# Substitutions in a nanobody designed against the E9imm peptide

The target was the E9imm peptide from Actinomycetes: MGAVEMTRAEAVALVQRIMEADYASDDEVDGWLDRLDRALACPSGYVSDLIFWPPERELSADEVVGQALAYRPIAL

The starting nanobody, numbered sequentially along its chain, was: EVQLVESGGGLVQAGGSLRLSCAASGSFSRIYVMGWYRQAPGKQRVVVASINDYGTARYSNSVKGRFTISRDNAKNTVYLQMNSLKPEDTAVYYCWLRVLSLRDYWGQGTQVTVSS

The predicted pose of the binder on its target:
Amino acid sequence: MGAVEMTRAEAVALVQRIMEADYASDDEVDGWLDRLDRALACPSGYVSDLIFWPPERELSADEVVGQALAYRPIAL
Amino acid sequence: EVQLVESGGGLVQAGGSLRLSCAASGSFSRIYVMGWYRQAPGKQRVVVASINDYGTARYSNSVKGRFTISRDNAKNTVYLQMNSLKPEDTAVYYCWLRVLSLRDYWGQGTQVTVSS
Repeated sequence: MGAVEMTRAEAVALVQRIMEADYASDDEVDGWLDRLDRALACPSGYVSDLIFWPPERELSADEVVGQALAYRPIAL
Repeated sequence: EVQLVESGGGLVQAGGSLRLSCAASGSFSRIYVMGWYRQAPGKQRVVVASINDYGTARYSNSVKGRFTISRDNAKNTVYLQMNSLKPEDTAVYYCWLRVLSLRDYWGQGTQVTVSS
């Protein structure tokens, strides 16, 4: 696996596409969710939980990416 | 196009147990999260328990230690094992699920009545 390269803006755009169901298949969105977890240095399923299973309220795409990035600074 | 079929509700004495089941059928995007909500008379519908595609479960504080949620992904079925039931658990219990296209589906509800 090479370096995972995705800017914050690219991540937000990809989450927005997921939220709008702008994809051809479940396999495609699975690939995008996996890429987001890797690019944002999150455990498998972390971004998916923020999108589909938020603990308090629905999040915007920007909020999802912001919370995912906050996970990274906590890991020592 | 999605049908949710709940079963397992009924009348039980306090301290007893019930097991709810909810099977999803039809044509739909893959299910990410499944769960149970309940609505007591005169109250709003509130989450009881839910479980994601990875098997991580969440419980309301009122049911922790007494209720167990599980799912069988091959059958698209979610279960709620309810032990040590109390009269306060009396409610209509609703199955709920969310698919990858962010659509929610709800069951018709099943009555659970716990008598003292």

All structures and binding effects described here were computed, and none was measured.

## Mutant 1

Isoleucine in place of the nanobody's Asp53, with lysine in place of Arg98, seemed to leave predicted affinity about where it was. Position 53, in CDR2, made no lasting contact with either side chain. In CDR3, Lys98 still lay against target Phe52 but lacked the arginine's hydrogen bond to that residue's backbone and its salt bridge to target Glu58. Gains elsewhere, including a salt bridge from binder Arg30 to target Asp27, may have compensated. The starting design remained the current lead.

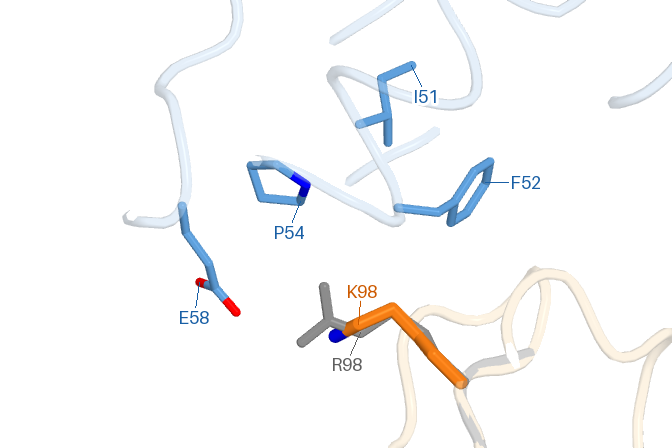
Lysine (orange) in place of Arg98 (gray), with target Ile51, Phe52, Pro54 and Glu58 in blue. Only one of the repeated predictions is pictured each time, with dashes for its possible hydrogen bonds; the description keeps to bonds found in a majority of the models.

## Mutant 2

For threonine in place of Asn52 and isoleucine in place of Val99, much weaker binding was computed. Asn52 had hydrogen-bonded to target Asp49 and rested on target Trp53, whereas Val99 only grazed the target. The mutant could not be placed reliably, but the old contacts suggested that the shorter threonine could not do the asparagine's job.

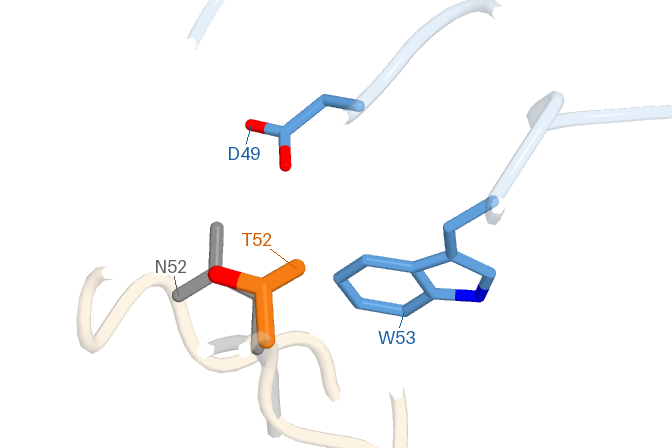
Threonine in place of Asn52, with target Asp49 and Trp53.

## Mutant 3

Judged against the current lead, alanine in place of Ser50 and lysine in place of Arg58 conferred diminished predicted binding. Both original CDR2 residues had hydrogen-bonded to target Trp53, the arginine to its backbone. Their replacements touched the tryptophan without bonding to it, and the contact with target Pro55 disappeared. Packing alone was apparently a poor substitute for these polar contacts.

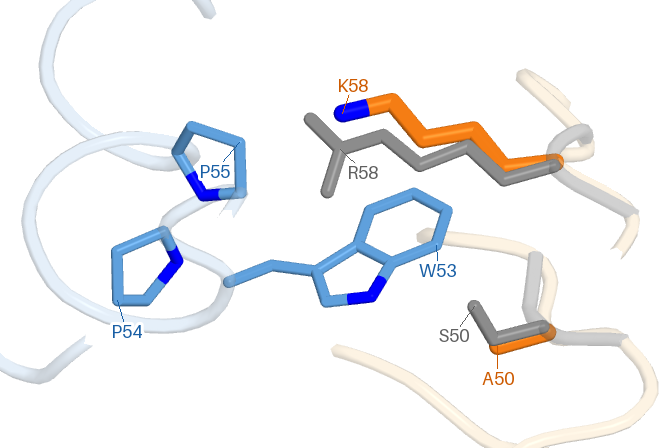
Alanine in place of Ser50 and lysine in place of Arg58, with target Trp53, Pro54 and Pro55.

## Mutant 4

Leucine was tried in place of both Ser50 and Ser101, and modelled binding dropped sharply. No dependable complex emerged. Ser101 had bonded to target Tyr23 through its backbone, which leucine could in principle also do, so the loss of the small hydroxyl side chain at position 50, beside target Trp53, was the likelier cause.

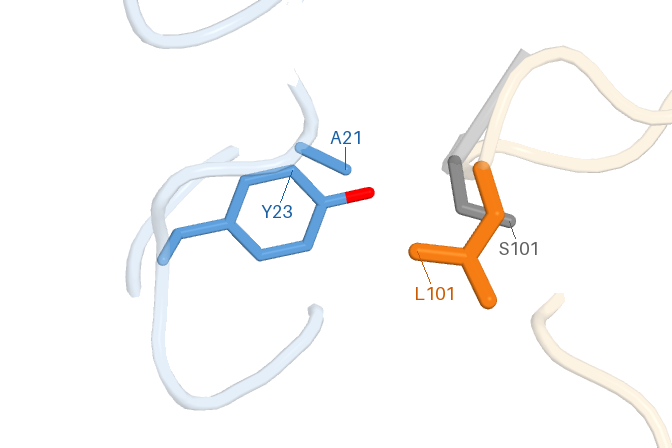
Leucine in place of Ser101, with target Ala21 and Tyr23.

## Mutant 5

Threonine in place of Ala57, with isoleucine in place of Leu100, appeared to leave predicted affinity higher. Position 57 only brushed target Trp53 before and after, and Ile100 covered the same target residues as the leucine: Asp26, Val29 and Phe52. Two hydrogen bonds were lost, from the backbone at position 100 to target Tyr23 and from binder Ser29 to target Asp26, so the contacts did not explain the gain. This mutant became the current lead.

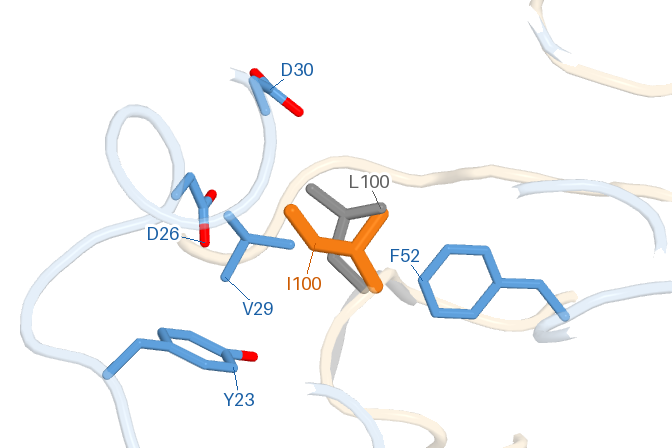
Isoleucine in place of Leu100, with target Tyr23, Asp26, Val29 and Phe52.

## Mutant 6

With serine in place of Arg30 and phenylalanine in place of Tyr54, computed binding was far weaker. Arg30, in CDR1, had formed a salt bridge with target Asp30, and Tyr54 had lain against target Ser44 and Gly45. The new binding geometry was uncertain. Since phenylalanine preserved the ring, removing a positive charge beside an acidic helix was plausibly the greater disturbance.

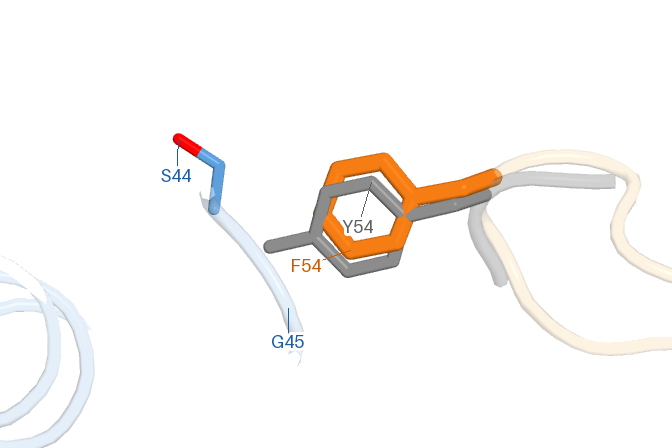
Phenylalanine in place of Tyr54, superimposed on the earlier design's pose, with target Ser44 and Gly45.

## Mutant 7

Relative to the current lead, arginine in place of Tyr54 and serine in place of Thr57 conferred improved predicted binding. Arg54 gave up the tyrosine's contact with target Ser44, stayed against Gly45 and added a salt bridge to target Asp49. Position 57 remained marginal, which made the new charge pair the more probable explanation. Both substitutions were carried forward.

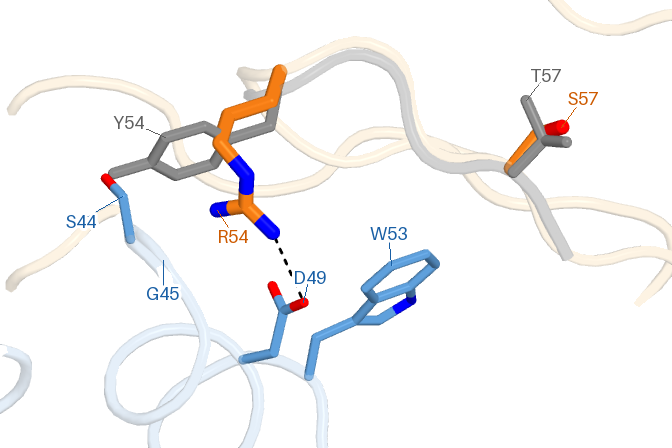
Arginine in place of Tyr54 and serine in place of Thr57, with target Ser44, Gly45, Asp49 and Trp53.

## Mutant 8

Lysine was tried in place of Tyr32, along with methionine in place of Leu102, and modelled binding rose. Lys32 lost the tyrosine's hydrogen bonds to target Asp49 but made one to Ser48 and still touched Phe52. The flexible Met102 reached target Ile51 as well as Met19 and Phe52, perhaps fitting this hydrophobic patch more fully. Binder Arg30 also gained a salt bridge to target Asp27. Either substitution could have been responsible, and both entered the current lead.

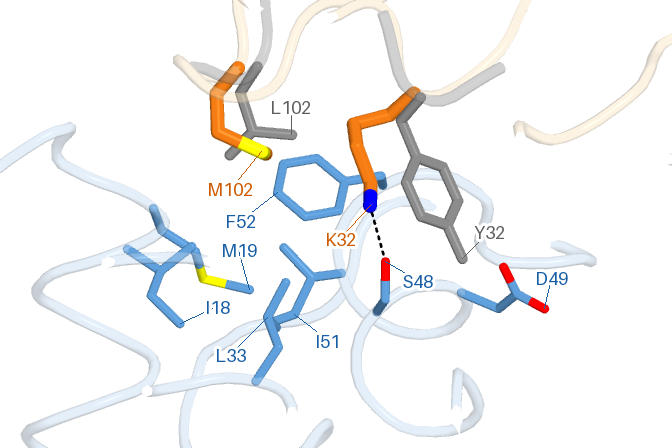
Lysine in place of Tyr32 and methionine in place of Leu102, with target Met19, Ser48, Asp49, Ile51 and Phe52.

## Mutant 9

Tryptophan in place of Lys32, with arginine in place of Asn52, seemed to leave predicted affinity much lower. Arg52 formed a salt bridge with target Asp49, but Trp32 lacked the hydrogen bond to target Ser48, and binder Arg30 lost its hold on target Asp26 and Asp27. The bulkier side chains may have shifted CDR1, costing more than the added charge pair returned.

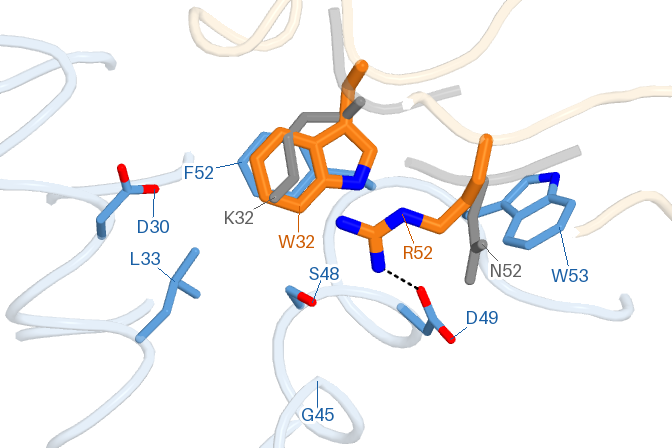
Tryptophan in place of Lys32 and arginine in place of Asn52, with target Ser48, Asp49, Phe52 and Trp53.

## Mutant 10

The computation for tryptophan in place of Lys32 and valine in place of Ser50 gave much weaker binding. Both new side chains met the target, but the hydrogen bonds to its Ser48 and Trp53 were gone, as was the salt bridge from binder Arg30 to target Asp27. Added hydrophobic surface apparently could not make up for these losses.

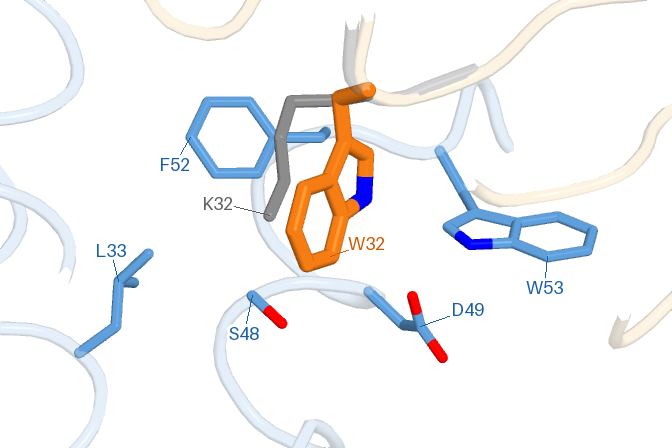
Tryptophan in place of Lys32, with target Leu33, Ser48, Asp49 and Phe52.

## Mutant 11

Compared with the current lead, tyrosine in place of both Ser50 and Asn52 conferred greatly diminished predicted binding. The two compact originals had sat against target Trp53, supplying hydrogen bonds to it and to target Asp49. Two aromatic rings probably crowded this spot, although there was no trustworthy structure to confirm it.

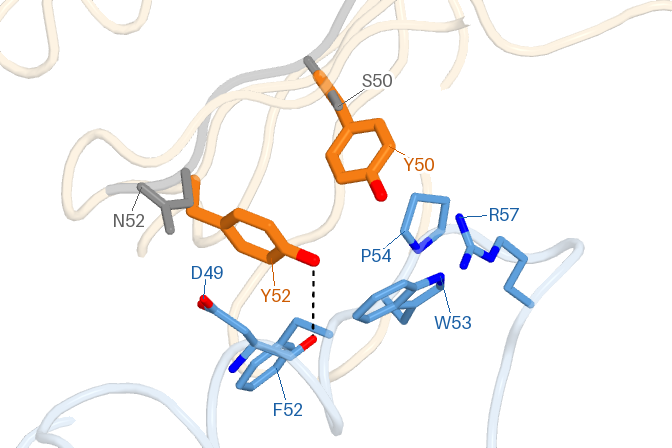
Tyrosine in place of Ser50 and Asn52, with target Asp49, Phe52, Trp53 and Pro54.

## Mutant 12

When histidine was tried in place of Arg54 and tryptophan in place of Arg58, modelled binding dropped. His54, shorter and mostly uncharged, kept none of the arginine's contacts with target Gly45 and Asp49. Trp58 still leaned on target Trp53 but neither bonded to its backbone nor reached Pro55. Either loss could have accounted for the decline.

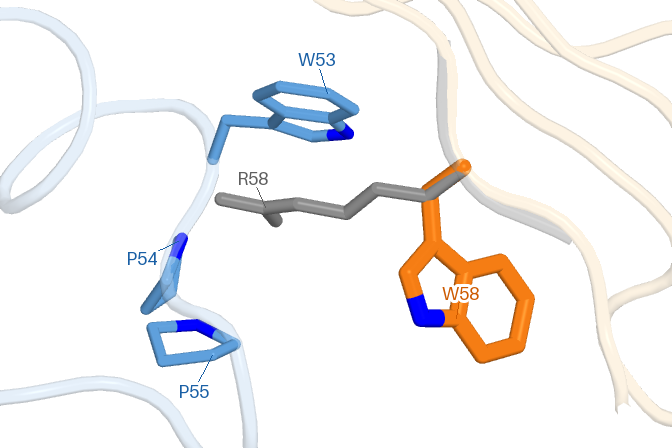
Tryptophan in place of Arg58, with target Trp53, Pro54 and Pro55.

## Mutant 13

Histidine in place of Thr56, with asparagine in place of Ser57, appeared to leave predicted affinity essentially unchanged. His56 rested on target Trp53 as the threonine had, and position 57 still hardly reached it. This stretch of CDR2 seemed tolerant, and the current lead was retained.

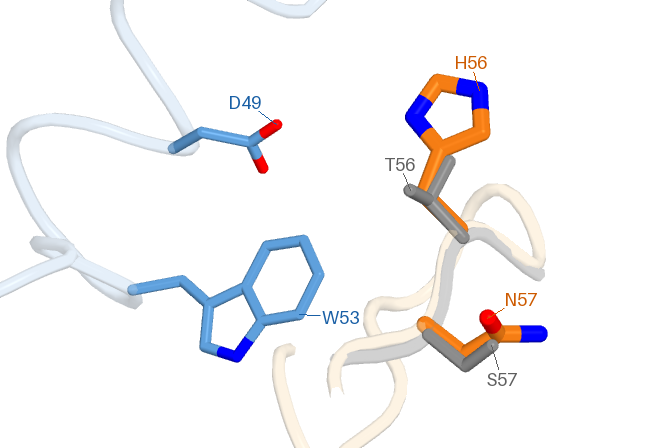
Histidine in place of Thr56 and asparagine in place of Ser57, with target Asp49 and Trp53.

## Mutant 14

For phenylalanine in place of Val33 and glutamate in place of Ser50, far weaker binding was computed. Phe33 retained the valine's contacts with target Phe52 and Trp53, and Glu50 kept a hydrogen bond to the latter. However, binder Arg30 parted from target Asp26 and Asp27, while its CDR1 neighbours gained contacts. The larger ring may have displaced the loop, and a carboxylate may have been unwelcome against this acidic target.

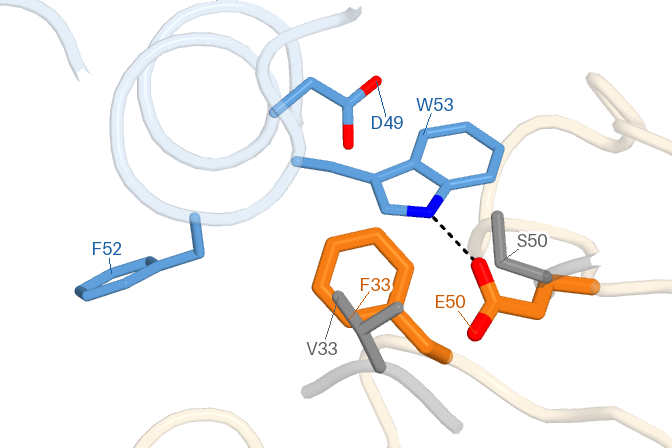
Phenylalanine in place of Val33 and glutamate in place of Ser50, with target Asp49, Phe52 and Trp53.

## Mutant 15

Set against the current lead, tyrosine in place of Val33 and tryptophan in place of Val99 conferred much poorer predicted binding. Tyr33 added hydrogen bonds to target Ser48 and Asp49, and Trp99 added one to target Asp26. Yet binder Lys32 lost its contacts with target Ser48 and Phe52, and binder Arg30 its backbone bond to Asp26. The large residues seemed to have won their contacts at the expense of existing ones.

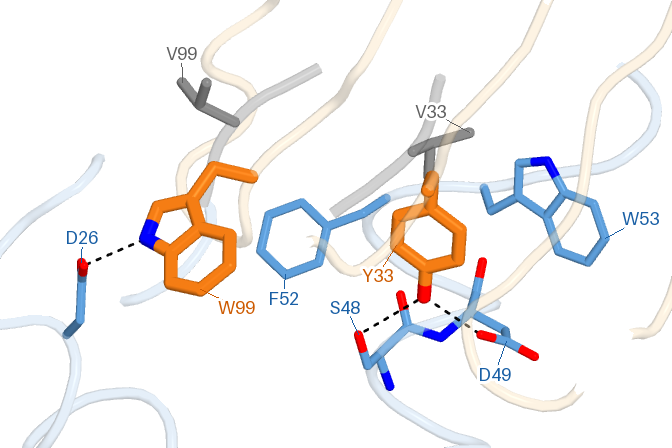
Tyrosine in place of Val33 and tryptophan in place of Val99, with target Asp26, Ser48, Asp49 and Phe52.

## Mutant 16

Leucine was tried in place of both Ser50 and Arg58, and modelled binding fell steeply. Both leucines touched target Trp53, but the two hydrogen bonds to it vanished and binder Thr56 no longer lay against it. As in mutant 3, the tryptophan appeared to need polar partners.

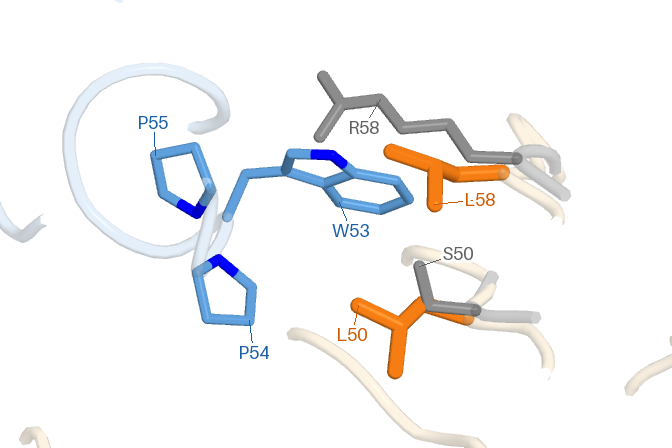
Leucine in place of Ser50 and Arg58, with target Trp53, Pro54 and Pro55.

## The resulting design and what the predictions favored

Mutant 8 was the best design overall, with a confidently modelled interface and far better predicted binding than the start. It carried Lys32, Arg54, Ser57, Ile100 and Met102 as its substitutions.

Its sequence was: EVQLVESGGGLVQAGGSLRLSCAASGSFSRIKVMGWYRQAPGKQRVVVASINDRGTSRYSNSVKGRFTISRDNAKNTVYLQMNSLKPEDTAVYYCWLRVISMRDYWGQGTQVTVSS

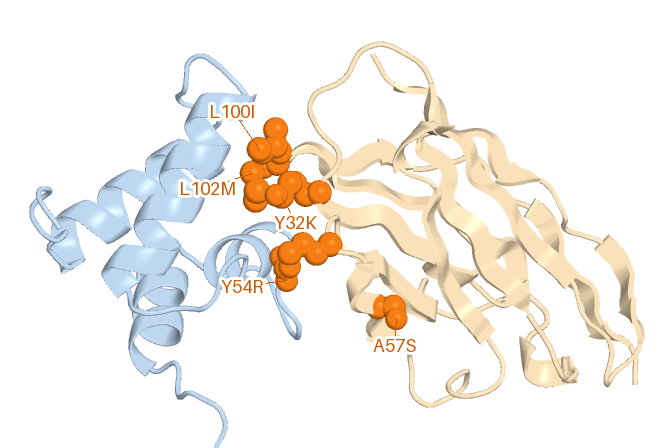
The final complex, with the target pale blue, the nanobody pale orange and the side chains that differ from the start as orange spheres.

Because substitutions came in pairs, the preferences of single positions remained inferences. The predictions favored a binder that enclosed target Phe52 and Trp53. Around Phe52 they favored medium-sized hydrophobic side chains, namely binder Val33, Ile100 and Met102. Around Trp53 they favored hydrogen-bonding ones: a small Ser50, a compact Asn52 and a long Arg58.

Positive charge suited the acidic surroundings, with binder Arg30 facing target Asp27 and Asp30, and binder Arg54 facing target Asp49. Nearby, the binder's slender Lys32 bonded to target Ser48. Binder positions 53, 56 and 57 tolerated the changes tried, and position 98 accepted lysine.

The predictions argued against replacing binder Ser50 or Asn52, removing the arginines at 30, 54 or 58, and introducing tryptophan at 32 or an aromatic ring at 33, even where the larger side chain made new contacts.